# Reading a minibinder's interface with a GrpB family protein

The surface this binder covers centres on a helix near the target's N-terminus, where small polar side chains, exposed hydrophobic ones and charged ones lie close together. The target is a GrpB family protein from the Bacteroidota/Chlorobiota group, and the binder is a helical miniprotein of 70 residues.

Target sequence: MLIKKYTTNWITNFIELNREIEKGLNGIECQIEHVGSTSIPNLDSKAIIDIDIIYESESEFEKIKSGLIKIGYYHNGNQGLEKREVFKRNRESSHCVLDTITHHLYVCLTNSKPLERHILMRNFLRKNDWARLKYQEMKYELAEKANQNKKLYAELKELNVNVFIDDIIEKEKTNLQRKSNTRKI

Starting binder: MSRDERFELQKKIAQEIAEANLKAPGGLSDKEREKKIKKLAKKYGVSEKLARKFAAFALDILSWQEVQKD

Structure prediction before any mutation:
């Protein structure tokens, strides 16, 4: 079954990954965010930890890249999304944490659209049970339609979920605008 | 406390606050979260600041950080 029930083990998985990544970054102070479905309490999903490392300059990016390479990642380009750089594990690597806990690692420019999408989606779904439950229902429906095939599920998600995600991101942007305006009054 | 001991407490506190949040209908309120963090700090013999930092891995930290920044 592609979709697993939520488990608090996904939190400890992120904590373990974060510790090892921070060691590779060796004192570089950058934000590391748990994003994607496993970062949302009580949301059933594929058991994949999605991680964004946030950089502010090209010199910061090069330092982060160098640190990640030292711990067995390679830079796999942006895969078509500007300012979201993908890093993957080398096939020959054998790290007791980084090669045991399934994860996707992204290095994103601060204030970039891909980063904004990850953060706003996560925050809205963390705060809104109705949206989380609707998204979960969509995941189970698409997994069944894909006959639990991982590649087909990913394709169906891309085709069927983006409108919903765009809508909740717009709702989250509106919520943040209201809070800012209310405080200024 | 050693770095490994601190790391194990980080995982324990994060997991316990997440489990408490899941059991509460609609999640823990801000008051309930703070009360739980204080209890965990006492339980594990760490400062409330450190317990709060550890709990951040389990909580909606952006929402919580935005409130605290004001």
């Amino acid at each position: 079954m592609l979709i697993k029930k939520y488990t608090t083990n996904w939190i400890t998985n992120f904590i373990e990954l974060n510790r090892e990544i921070e060691k590779g970054l060796n004192g570089i102070e950058c934000q590391i965010e748990h994003v994607g479905s496993t970062s949302i309490p009580n949301l059933d999903s594929k058991a994949i930890i999605d991680i964004d490392i946030i950089y502010e300059s090209e010199s910061e990016f090069e330092k982060i890249k160098s640190g990640l390479i030292k711990i067995g990642y390679y830079h796999n380009g942006n895969q078509g999304l500007e300012k979201r750089e993908v890093f993957k594990r080398n096939r020959e690597s054998s790290h007791c944490v980084l090669d045991t806990i399934t994860h996707h690692l992204y290095v994103c420019l601060t204030n970039s659209k891909p980063l904004e999408r990850h953060i706003l989606m996560r925050n809205f779904l963390r705060k809104n049970d109705w949206a989380r439950l609707k998204y979960q229902e969509m995941k189970y429906e698409l997994a069944e339609k894909a006959n639990q095939n991982k590649k087909l599920y990913a394709e169906l998600k891309e085709l069927n979920v983006n409108v919903f995600i765009d809508d909740i991101i717009e709702k989250e942007k509106t919520n943040l605008q209201r809070k800012s305006n209310t405080r200024k009054i | 406390m050693s770095r490994d001991e601190r790391f194990e407490l980080q995982k324990k506190i994060a997991q316990e606050i997440a489990e408490a949040n899941l059991k509460a209908p609609g999640g823990l309120s801000d008051k309930e979260r703070e009360k739980k963090i204080k209890k965990l700090a006492k339980k594990y013999g760490v400062s409330e600041k450190l317990a709060r930092k550890f709990a951040a891995f389990a909580l909606d930290i952006l929402s919580w950080q935005e409130v605290q920044k004001d």

All structures and binding effects here are predicted by computation, not measured in a laboratory. Each round makes one or more swaps in the baseline, the best binder so far.

## Round 1: I61->Y

Binder I61, in helix 3, only grazes target R126. Would you classify I61->Y as affinity-enhancing, affinity-reducing or neutral?

Result: Affinity-enhancing, by prediction. The binder shifts and its tyrosine rests against target R126, probably because the larger side chain reaches further. Y61 joins the baseline.

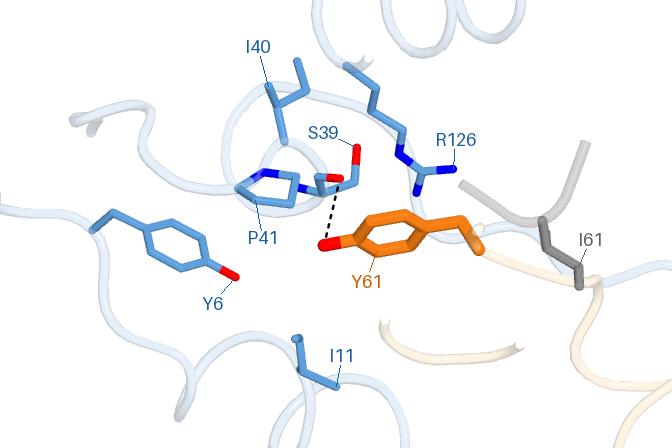
I61->Y, with the old side chain gray, the new one orange, and target residues including I11, P41 and R126 blue. Only one of the repeated predictions is pictured each time, with dashes for its possible hydrogen bonds; a bond that most other predictions lack is treated as absent in the text.

## Round 2: R3->N

Binder R3, in helix 1, makes slight contact with target R19, a like charge. With R3->N, does the binder hold on any differently?

Result: Yes, it is predicted to lose much of its hold. No reliable bound arrangement emerges. Removing a repulsion sounds helpful, and the contacts do not explain the loss.

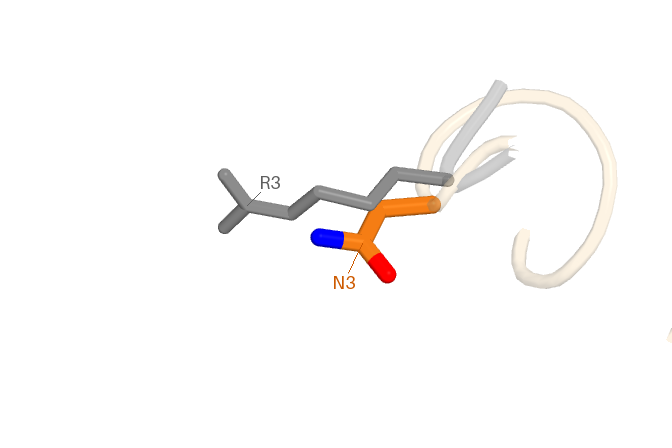
R3->N on the earlier pose, with no target residue near enough to draw.

## Round 3: Q15->S/W64->N

Binder Q15, in helix 1, hydrogen-bonds to target T8 and N9 and lies against T8 and T12. Binder W64, in helix 4, contacts target I15, N18 and E22, hydrogen-bonding to the last. Is binding better after Q15->S/W64->N, or not?

Result: It is predicted to be far worse, with no dependable placement on the target. The shorter side chains may fail to reach their partners, but neither swap can be blamed alone.

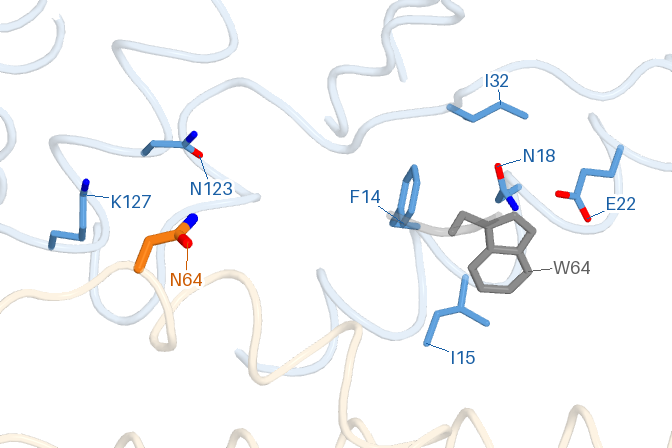
W64->N on the earlier pose, near target I15, N18 and E22.

## Round 4: F7->I

Binder F7, in helix 1, lies across target I15, E16 and R19. Were the binder to carry F7->I, how would it fare against the baseline?

Result: Likely far worse, and its modelled position becomes uncertain. Isoleucine is still hydrophobic, but probably cannot cover this patch as a broad ring does.

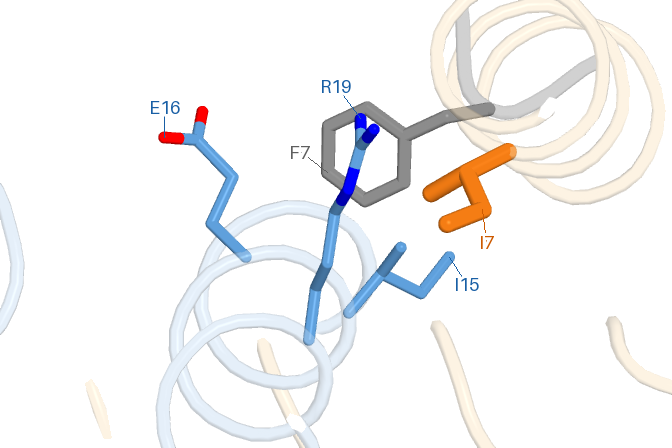
F7->I on the earlier pose, beside target I15, E16 and R19.

## Round 5: F7->I/Y61->I

Binder F7 covers target I15, E16 and R19, while binder Y61 leans on target R126. Does F7->I/Y61->I make this a better binder?

Result: No, a worse one by prediction. In a shifted pose, binder I7 keeps target I15 and R19 but loses E16, and binder I61 hardly reaches target R126. Reduced packing plausibly accounts for the drop, though not for its being milder than with F7->I alone.

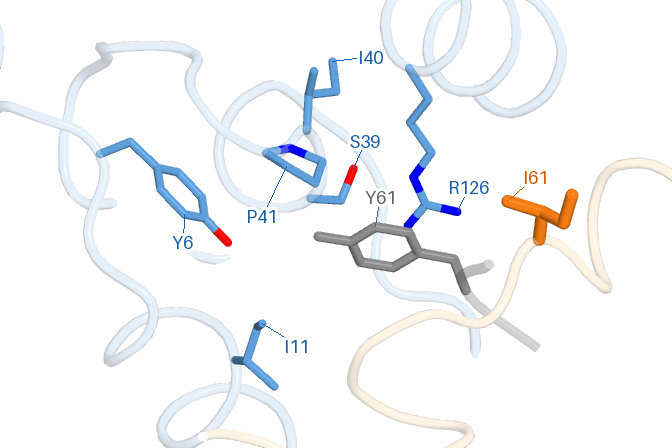
Y61->I among target I11, P41 and R126.

## Round 6: F7->L

The baseline still has F7 against target I15, E16 and R19. Is F7->L affinity-enhancing, affinity-reducing or neutral?

Result: Strongly affinity-reducing, as computed, with no trustworthy pose. Both leucine and isoleucine fall short, suggesting that the ring's size and flatness matter beyond simple hydrophobicity.

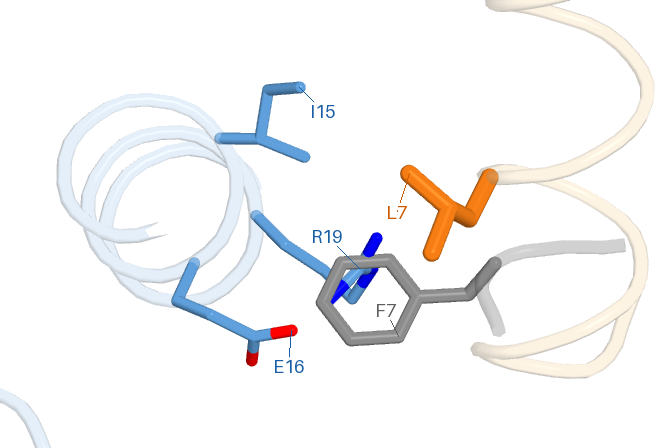
F7->L beside target I15, E16 and R19.

## Round 7: K11->W

Binder K11, in helix 1, runs along target T12, I15 and E16 and forms a salt bridge with E16. If we swap in K11->W, does the binder's hold change?

Result: Yes, its predicted hold is much weaker, and no clear binding mode remains. Tryptophan removes the positive charge and may be too bulky for a space that suits flexible lysine.

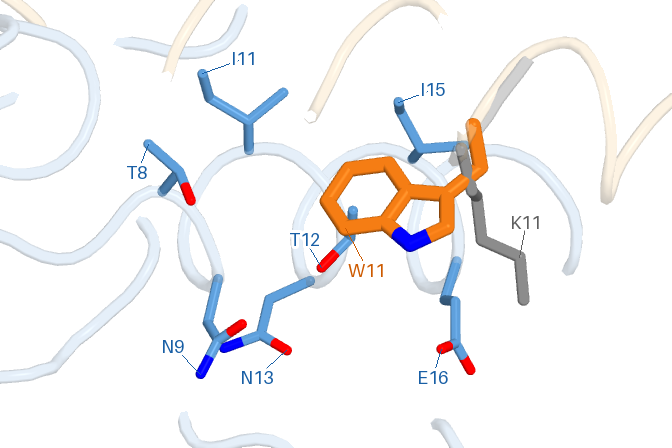
K11->W on the earlier pose, near target T12, I15 and E16.

## Round 8: Y61->Q/Q65->N

Binder Y61 rests on target R126. Binder Q65, in helix 4, touches target Q31 and hydrogen-bonds to the backbone of target C30. Is binding better after Y61->Q/Q65->N, or not?

Result: It is expected to be worse. The binder moves, and its Q61 lies against target H34, hydrogen-bonding to that residue's backbone and to target R122 and R126. Binder N65 has no lasting contact. The lost contacts may outweigh the new bonds, but the two effects cannot be separated.

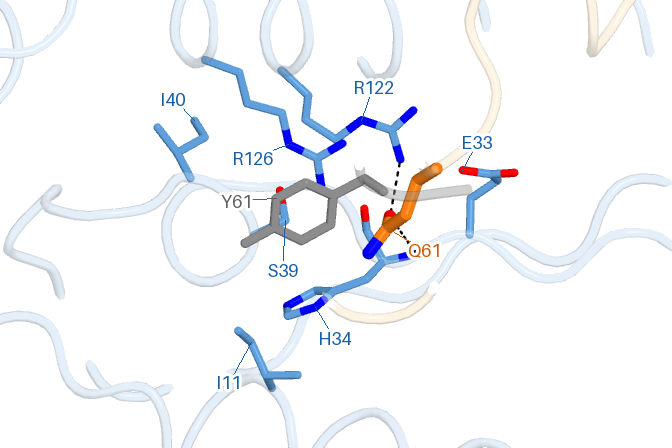
Y61->Q near target H34, R122 and R126.

## Round 9: Q15->W/W64->K

Binder Q15 engages target T8, N9 and T12, and binder W64 meets target I15, N18 and E22. How would a binder carrying Q15->W/W64->K fare relative to the baseline?

Result: Likely far worse, as the prediction settles on no convincing complex. Crowding at binder position 15, loss of the ring at 64, or both could be responsible.

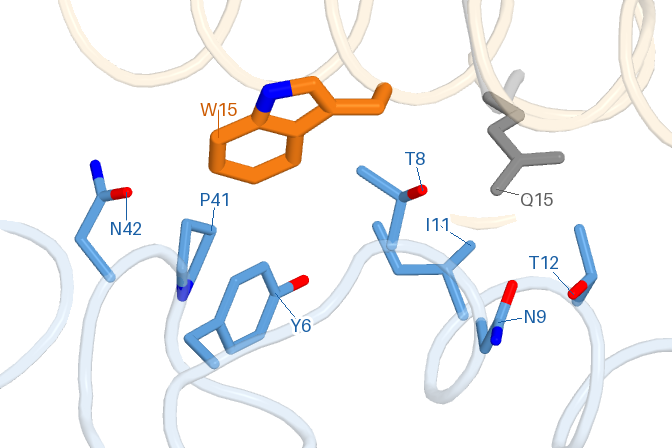
Q15->W near target T8, N9 and T12.

## Round 10: Q10->W

Binder Q10, in helix 1, sits against target I15. Does Q10->W make this a better binder?

Result: No, it is predicted to be a much worse one, without a reliable pose. A hydrophobic neighbour might seem to invite tryptophan, but other binder side chains already surround target I15 and may leave too little room.

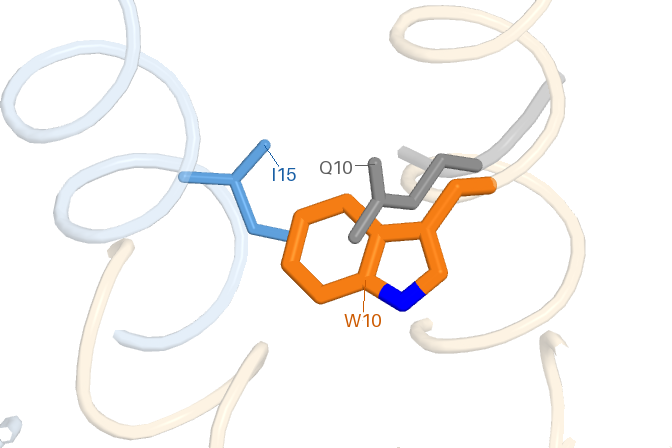
Q10->W on the earlier pose, beside target I15.

## Round 11: Q15->T

Binder Q15 hydrogen-bonds to target T8 and N9 and also touches T12. Would you call Q15->T affinity-enhancing, affinity-reducing or neutral?

Result: Affinity-reducing, as modelled. Threonine hydrogen-bonds to target T12 but gives up T8 and N9. This lone swap suggests that polarity is not enough without glutamine's reach.

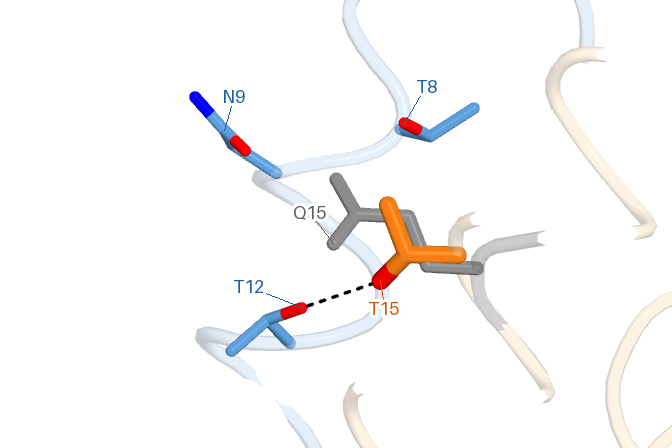
Q15->T beside target T8, N9 and T12.

## Round 12: R3->M

Binder R3 just brushes target R19. With R3->M swapped in, does the binder hold on any differently?

Result: Yes, much of its predicted hold goes, and its placement is unresolved. Neither a small polar residue nor a long hydrophobic one replaces this arginine, for reasons the target contacts do not reveal.

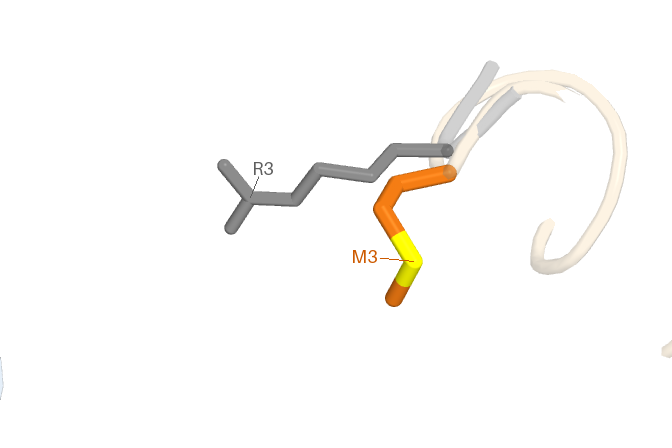
R3->M on the earlier pose, with no target residue within drawing range.

## Round 13: A14->V

Binder A14, in helix 1, scarcely reaches target I11 and I15. Is binding better after A14->V, or not?

Result: Better, the prediction says, and V14 joins Y61 in the baseline. Valine presses against target I15, probably filling a small hydrophobic gap.

The pose also shifts, so the gain may be spread out. Binder Y61 gains packing with target I11 and a hydrogen bond to target H34, and binder D60 gains a backbone hydrogen bond to target R126. Binder Q10 and K11 leave target I15, and binder L22 leaves target N42.

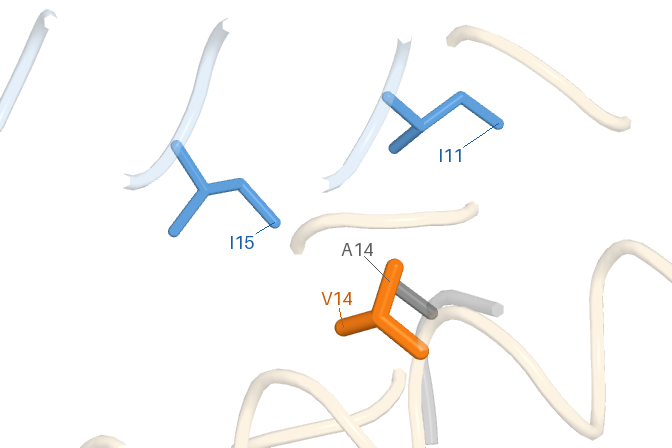
A14->V beside target I11 and I15.

## Round 14: A18->Y

Binder A18, in helix 1, rests on target T8. Were the binder to carry A18->Y, how would it compare with the baseline?

Result: Likely far worse, by prediction. Yet tyrosine contacts target Y6, T8, I11 and P41 and hydrogen-bonds to Y6. Binder Q15 also gains packing with target T8, while binder L22 loses target Y6. These contacts do not explain so large a drop, a reminder that touching more need not mean fitting better.

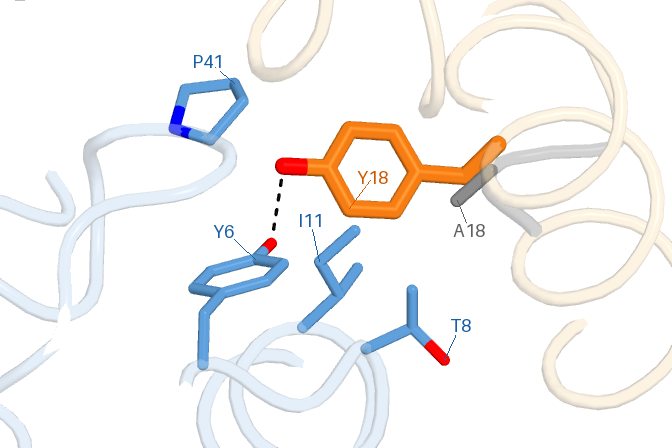
A18->Y among target Y6, T8, I11 and P41.

## Round 15: V14->W/D70->S

Binder V14 contacts target I15, while D70, at the binder's tail, has no steady partner on the target. Does V14->W/D70->S make a better binder?

Result: No, a far worse one as computed, with no well-defined pose. Tryptophan may overfill the space that valine fits, although the accompanying swap leaves this unproven.

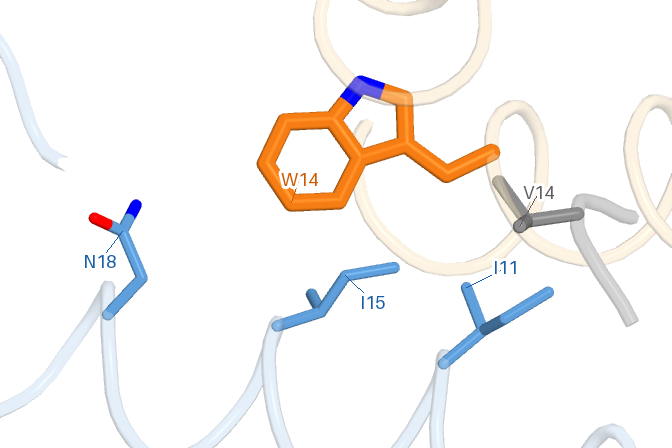
V14->W near target I11, I15 and N18.

## Round 16: Y61->Q/S63->G

Binder Y61 now lies against target I11, H34 and S39, hydrogen-bonding to H34. Binder S63, in a loop, makes no persistent target contact. Is Y61->Q/S63->G affinity-enhancing, affinity-reducing or neutral?

Result: Affinity-enhancing, by prediction, and both swaps enter the baseline. Binder Q61 contacts target I11 and F14 and makes a backbone hydrogen bond to target R126, which binder G63 grazes. Binder L22 and L62 settle onto target P41. Binder A18 loses target T8, binder L22 loses target Y6, and binder D60 loses its bond to target R126.

Glycine may let the loop adjust, but neither swap earns the credit alone. Y61->Q also appears in the unfavourable round 8, so the companion swap or the presence of binder V14 probably matters.

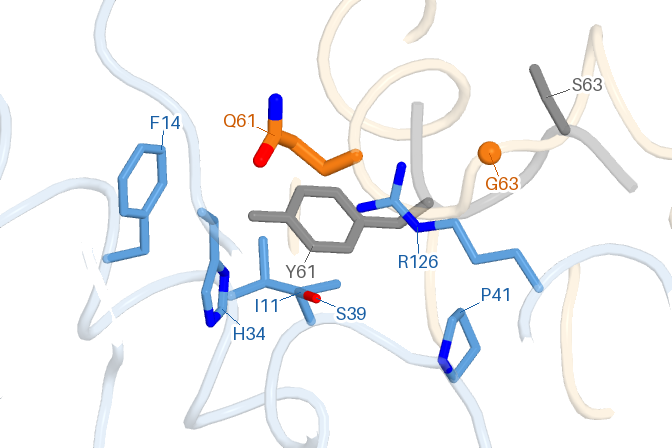
Y61->Q/S63->G near target I11, F14, P41 and R126.

## The design with A14->V/I61->Q/S63->G

The best design comes from round 16. It is predicted to bind far better than the starting binder, and its interface is modelled with confidence.

Final binder: MSRDERFELQKKIVQEIAEANLKAPGGLSDKEREKKIKKLAKKYGVSEKLARKFAAFALDQLGWQEVQKD

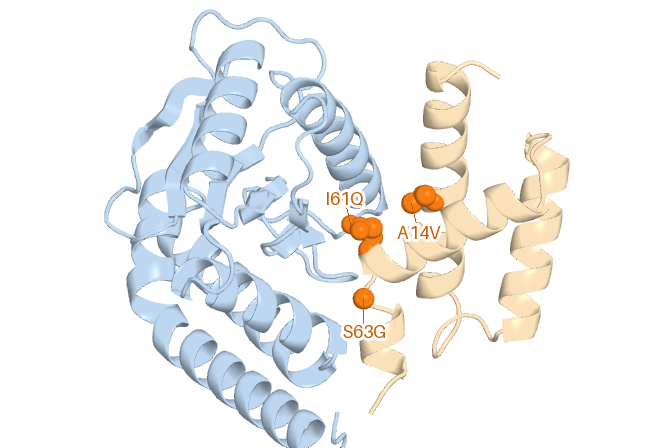
The whole final complex, with the target pale blue, the binder pale orange, and side chains that differ from the start as orange spheres.

## What this target wants from a binder

The predictions favor a binder helix that follows the changing chemistry of the target helix. At one end, binder D4 forms a salt bridge with target R19. An aromatic ring at binder position 7 spans target I15, E16 and R19, and a lysine at 11 pairs with target E16. A modest hydrophobic side chain at 14, valine here, joins binder F57 against target I15. At the polar end, binder Q15 has the length to hydrogen-bond to target T8 and N9, and binder E19 also bonds to target T8.

Beside that helix, the predictions favor binder Q61 and G63 together, in a design carrying V14. Binder Q61 reaches target I11, F14 and R126, binder L22 and L62 cover target P41, and binder E66 and V67 meet target K127.

The predictions argue against aliphatic replacements for binder F7, shortening Q15, or putting large rings at 10, 11 and 18. Tryptophan at 14 or 15 and replacements for W64 also fare badly, though these are seen only in paired swaps. Keeping binder R3 is favored too, however little of the target it appears to touch.